The starting design was a nanobody that sat against a DUF6916 domain-containing protein from a Pseudomonadota bacterium, with its CDR3 lying along the target's strands.

Target sequence: MIDQLQKNSFEPHLHTIFTIHPEGVEEPVEVTLVEVVGSESKAMTQFSALFKAAAGVFLPQGTYRIGHKQMGKHDLFLVPVVDTEGGADPLYQAAFSRLNNTNDKK

Starting nanobody: DVQLVESGGGVVQPGGSLRLSCVASGYTDSIYYAGWYRQAPGKEREKVAHINEKGSTNYADSAKGRFTISRDESKNTVYLQMNSLRPEDTAAYYCRALFDRDYYFYWGQGTLVTVSS

Numbering runs sequentially along each chain, not by an antibody scheme. All structures and binding outcomes here were computed, not measured.

In CDR3, Y103 lay against target H21, R65, G67 and K73, D102 paired its backbone with target H68, and D100 formed a salt bridge with target K73. Binder Y33, Y37, K47, H50 and R96 gathered around the target's acidic E26–E27–P28 loop.

The first design made F105W, enlarging a CDR3 ring that rested on target T19, P28 and E30. The predicted binding verdict: improved. The tryptophan kept P28 and E30 but left T19, and binder N52 gained a hydrogen bond to target E26. The broader ring may have covered the proline's surroundings better. This became the working design.

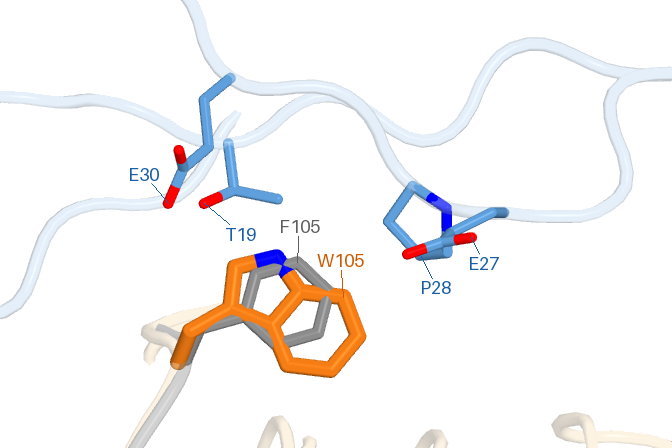
F105W, with the old side chain gray, the new one orange, and target T19, E27, P28 and E30 blue. Each close-up shows one of several predicted models, with close polar atoms joined by dashes; a bond that most other predictions lack is treated as absent in the text.

R101W replaced a CDR3 arginine that only grazed target G72 and K73. In the model, the variant behaved as a severely compromised binder. No reliable pose emerged, and the arginine's sparse contacts did not explain why. Perhaps tryptophan disturbed the loop's shape.

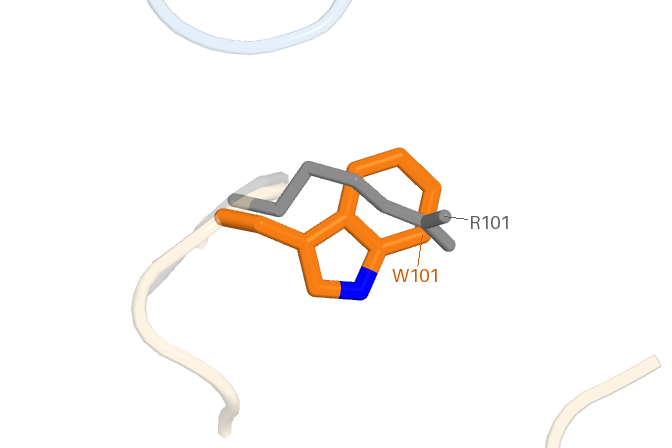
Close-up of R101W in the binder.

Y33Q changed a CDR1 ring lying on target E27 and P28, while Y106H changed a CDR3 residue that brushed target K69. The pair was scored as inconsequential for predicted binding and was not kept. Q33 held P28 and hydrogen-bonded to the backbone of target E26, H106 made no lasting contact, and binder H50 shifted from E26 to E27. Gains and losses plausibly cancelled.

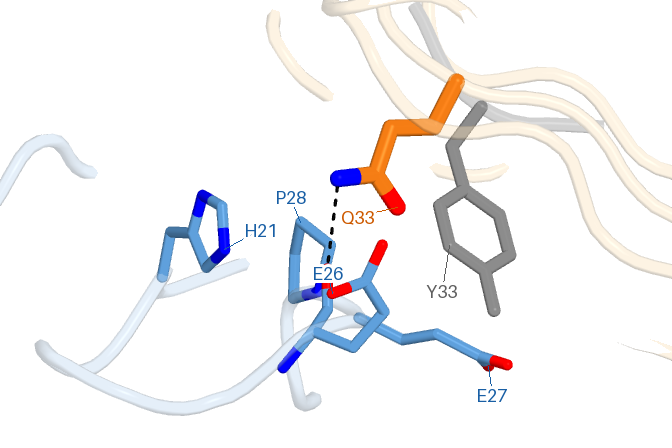
Y33Q beside target H21, E26, E27 and P28.

Next came R101G, at the fringe of target G72 and K73, and Y104P, which removed a CDR3 ring from target K69. Computed binding worsened sharply, and the nanobody could not be placed with confidence. Glycine loosens a backbone and proline restricts it, so either could have distorted CDR3.

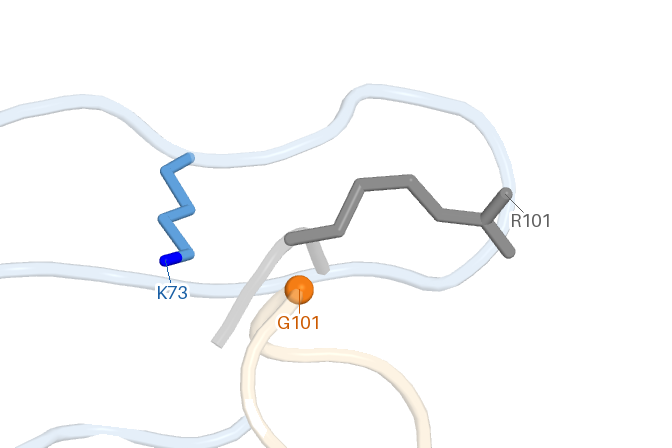
R101G near target K73.

D102G and Y104R altered the backbone partner of target H68 and the ring on target K69. This variant was modelled as a much poorer binder, without a settled pose. Glycine may have made the pairing segment too flexible, or arginine may have been repelled by the lysine.

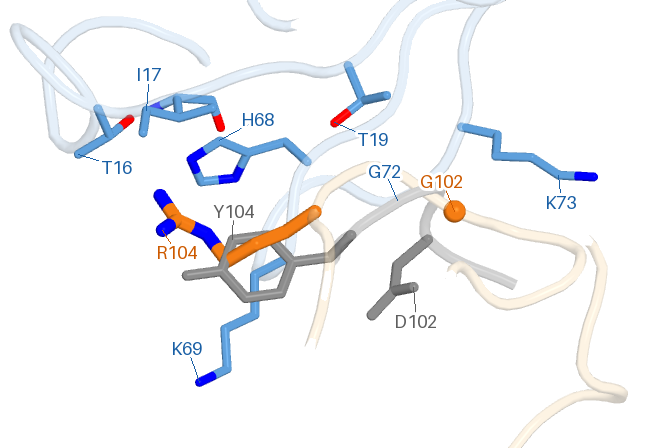
D102G and Y104R laid onto the earlier pose, with target I17, T19, H68, K69 and K73.

Y33F removed the hydroxyl from the ring on target E27 and P28, and N52D put a charge on CDR2's hydrogen-bond partner for target E26. The computed effect was negligible, so the working design stood. F33 spread onto target H21 and E26, while D52 disengaged, perhaps repelled by the glutamate. Binder N58 picked up a hydrogen bond to E26, but binder R96 lost its salt bridge to E27.

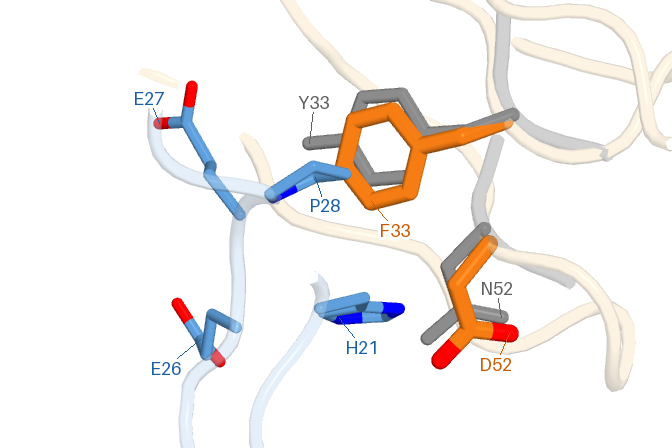
Y33F and N52D with target H21, E26, E27 and P28.

Another design combined Y33F, N52L and Y104W, at positions touching the target's E27 and P28, its E26, and its K69, respectively. The verdict on predicted binding: worsened. F33 kept its partners, L52 met target H21, and W104 spread over target I17, F18 and G67 through K69. However, the backbone bond from binder D102 to target H68 disappeared, and contacts around the acidic loop were reshuffled. The bulky tryptophan may have gained surface at the expense of backbone pairing, though it was not tested alone.

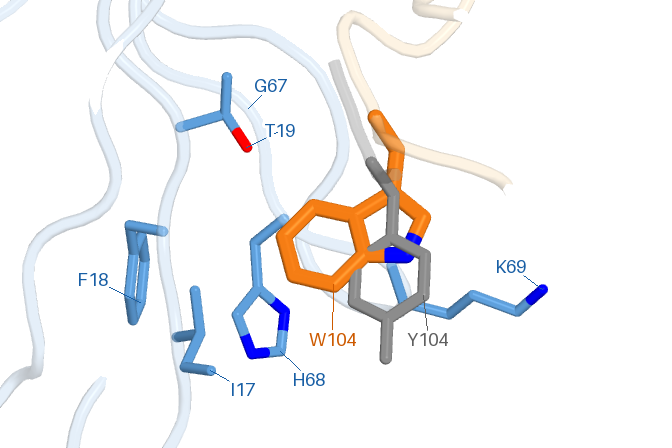
Y104W among target I17, F18, G67, H68 and K69.

N52K and D102Q changed the residues hydrogen-bonded to target E26 and H68. The variant behaved as a badly weakened binder in the prediction, with no trustworthy pose. Although D102 bonded through its backbone, its side chain might have helped shape the loop. The new lysine could also have been responsible.

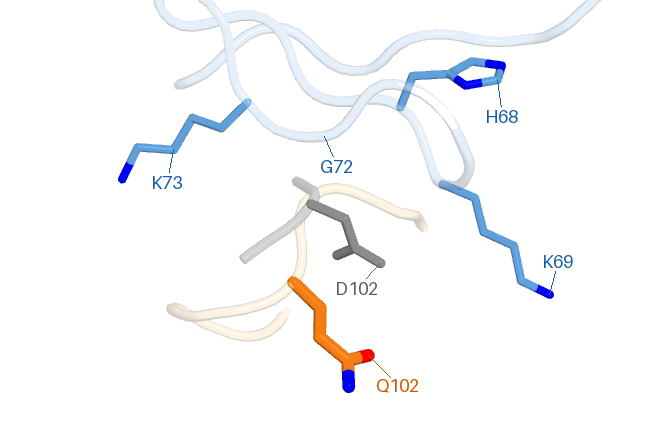
D102Q near target H68, K69, G72 and K73.

Y33F, over target E27 and P28, was then paired with Y103F, whose tyrosine lay on target R65, G67 and K73 and bonded through its backbone to target T19. Scoring predicted a benefit. F103 kept those contacts and added packing against target T19, I20, H21 and I66. F33 reached target E26 and binder Y104 reached target H68, although binder R96 released E27. Shedding a hydroxyl probably let the ring at 103 settle closer to the strands, but neither mutation was isolated. Both entered the working design.

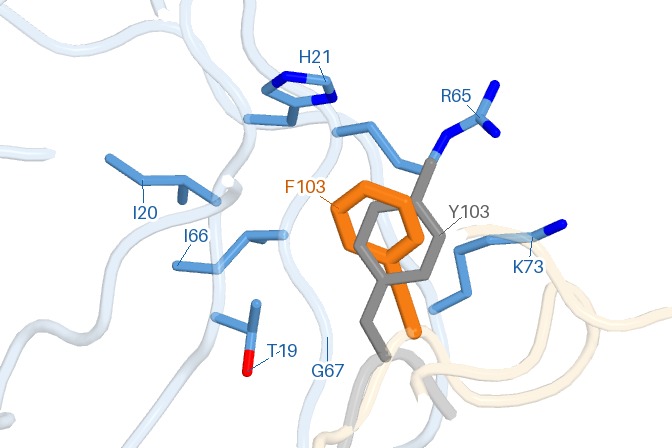
Y103F against target T19, I20, H21, R65, I66, G67 and K73.

R96M removed CDR3's salt bridge to target E30, and Y104F trimmed the ring on target H68 and K69. Predicted binding fell steeply, leaving no dependable pose. Losing the charge pair was a possible cause, but this design could not separate the two mutations.

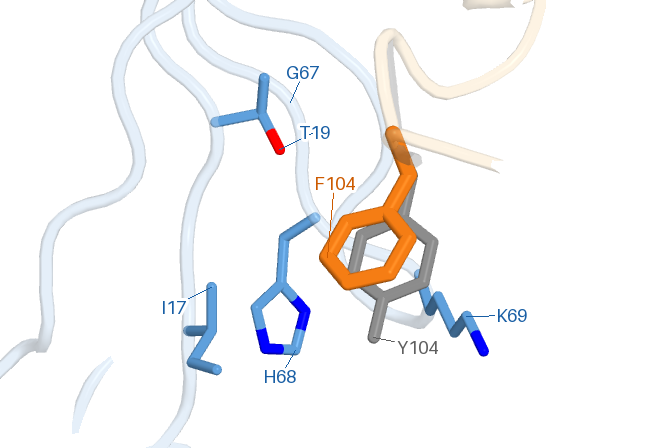
Y104F with target I17, T19, G67, H68 and K69.

Y104F, at the same contact with target H68 and K69, was also tried with F99I, at a CDR3 position with no stable target partner. This variant behaved as an improved binder in the model, and both mutations were carried forward. F104 added target I17, a suitable neighbor for a nonpolar ring, while binder F33 slipped off target E26. I99 still made no lasting contact, so any contribution from it was probably indirect.

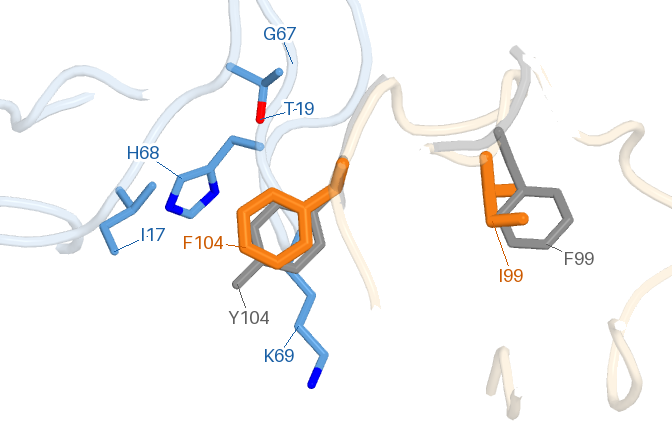
Y104F and F99I with target I17, T19, H68 and K69.

T28I changed a CDR1 residue that did not engage the target, and came with R96M, at the bridge to target E30, and R101A, at a glancing contact with target K73. The computed verdict was detrimental. Neither I28 nor M96 found a steady partner, and A101 still skimmed K73. An uncompensated salt bridge or an altered loop could have accounted for the loss.

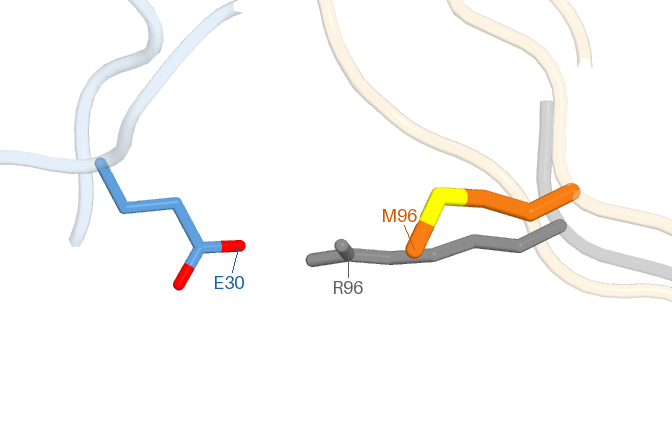
R96M beside target E30.

Y32R replaced a CDR1 ring that hydrogen-bonded to target H21 and touched P28, L98P a CDR3 leucine on target T19 and P28, and D102K the backbone partner of target H68. Expected binding worsened greatly, and no convincing complex formed. Lost packing, a proline in the loop and a reversed charge were all plausible causes.

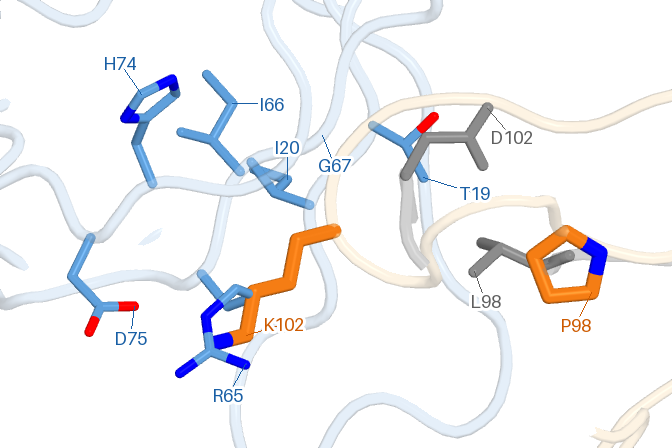
D102K and L98P laid onto the earlier pose, with target T19, I20, R65, I66 and G67.

The noncontacting T28I and the bridge-removing R96M were next joined by N52M, at the hydrogen bond to target E26. The variant was modelled as a stronger binder and became the working design. M52 leaned on target H21 and M96 on target P28, while I28 stayed free. Binder K47 moved its salt bridge from target E27 to E26, binder H50 lost its hydrogen bond to E26, and binder L98 left target T19. Flexible nonpolar side chains apparently repaid the lost polar contacts. Since R96M had also appeared in two poorer designs, its value seemed to depend on the accompanying mutations.

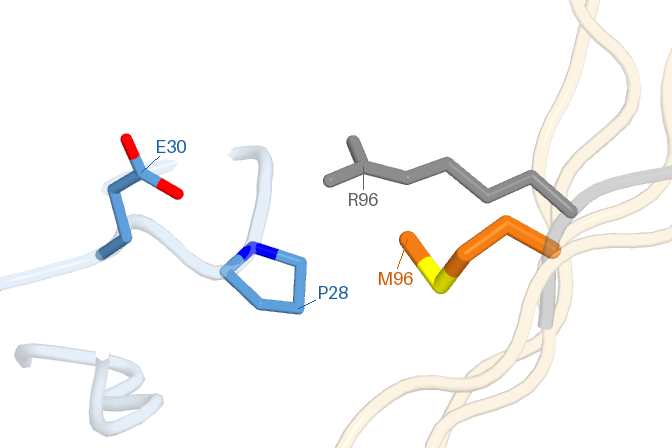
R96M with target P28 and E30.

F103V shrank the residue spanning target I20, H21, R65 through G67, and K73. It was scored as highly detrimental to predicted binding, with no reliable pose. As a lone mutation, it pointed directly to position 103: a short, branched valine probably could not cover the surface that either aromatic ring had.

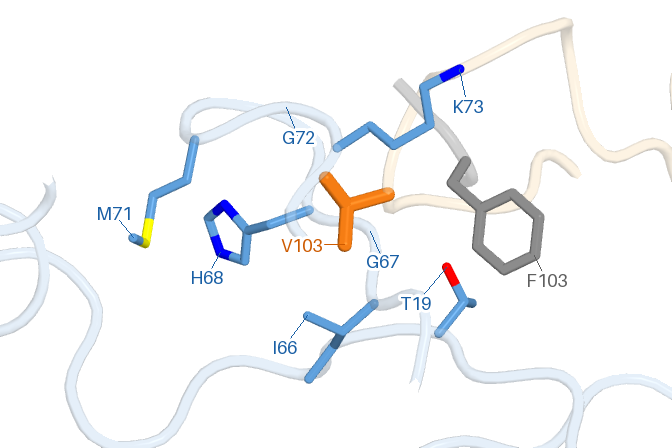
F103V laid onto the earlier pose, with target T19, I66, G67, H68 and K73.

F33M, N58H and D102R changed the ring on target E27 and P28, a CDR2 hydrogen bond to target E26, and the backbone partner of target H68. The predicted binding verdict: much worse. The pose was too uncertain to reveal new contacts. Arginine near the target's K69 and K73 may have been unfavorable, as may disturbing the hold on the acidic loop.

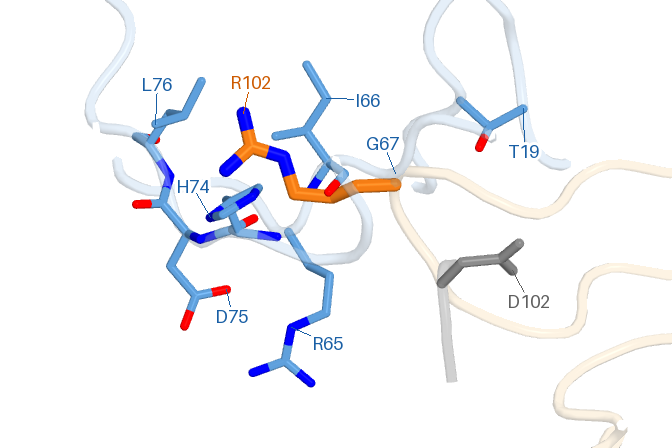
D102R laid onto the earlier pose, with target T19, R65, I66, G67 and D75.

N58A, L98R and D102L replaced residues contacting target E26, P28 and H68, respectively. The variant behaved as a far weaker binder in the computation and found no clear placement. It removed a hydrogen-bonding group, charged a nonpolar contact and again replaced the aspartate, any of which might have mattered.

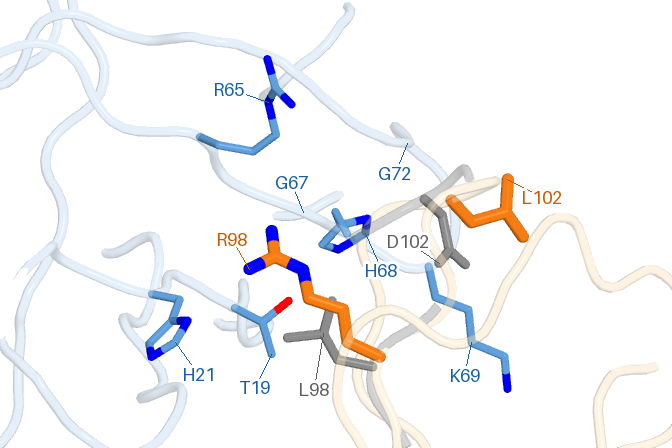
D102L and L98R laid onto the earlier pose, with target T19, H21, G67, H68 and K69.

L98W enlarged the residue on target P28, while F103E put an acid in place of the ring spanning target I20, H21, R65 through G67, and K73. Scoring predicted a large loss, and the pose was unresolved. The nearby positive charges did not rescue the glutamate, consistent with a need for ring packing, although crowding by W98 could have contributed.

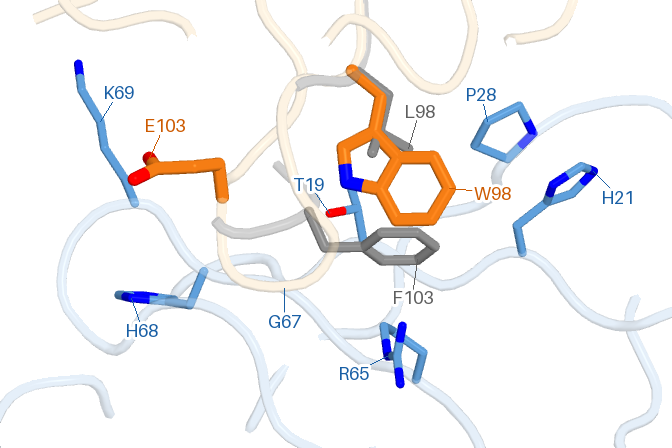
F103E and L98W laid onto the earlier pose, with target T19, H21, P28, R65 and G67.

The best design overall carried T28I, Y33F, N52M, R96M, F99I, Y103F, Y104F and F105W. It was predicted to bind far better than the start, with a confidently modelled interface.

Final nanobody: DVQLVESGGGVVQPGGSLRLSCVASGYIDSIYFAGWYRQAPGKEREKVAHIMEKGSTNYADSAKGRFTISRDESKNTVYLQMNSLRPEDTAAYYCMALIDRDFFWYWGQGTLVTVSS

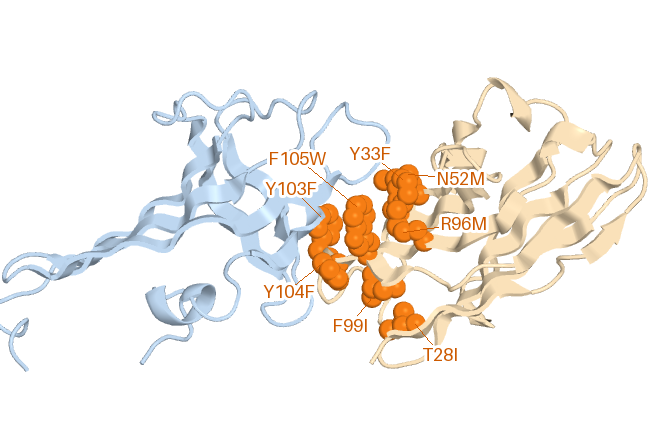
The whole final complex, with the target pale blue, the binder pale orange, and side chains that differ from the start as orange spheres.

For this target, the predictions favored an aromatic CDR3 laid along the strands: phenylalanine at 103 over target I20, H21 and R65 through G67, phenylalanine at 104 by target I17, H68 and K69, and tryptophan at 105 over target P28 and E30. They favored keeping binder D102 paired with the backbone of target H68, while the untested D100 retained its bridge to target K73. Around target H21 and the acidic loop, the preferred binder combined packing from Y32, F33, M52, M96 and L98 with polar contacts from Y37, K47 and N58. The methionines were favored only as part of a set.

The predictions argued against a small or charged residue at 103, tryptophan at 101, and glycine or proline substitutions within CDR3. Every design that replaced L98, R101 or D102 fared worse, as did the one with tryptophan at 104. Of these cautions, only F103V and R101W rested on single mutations, and the rest were inferred from combinations.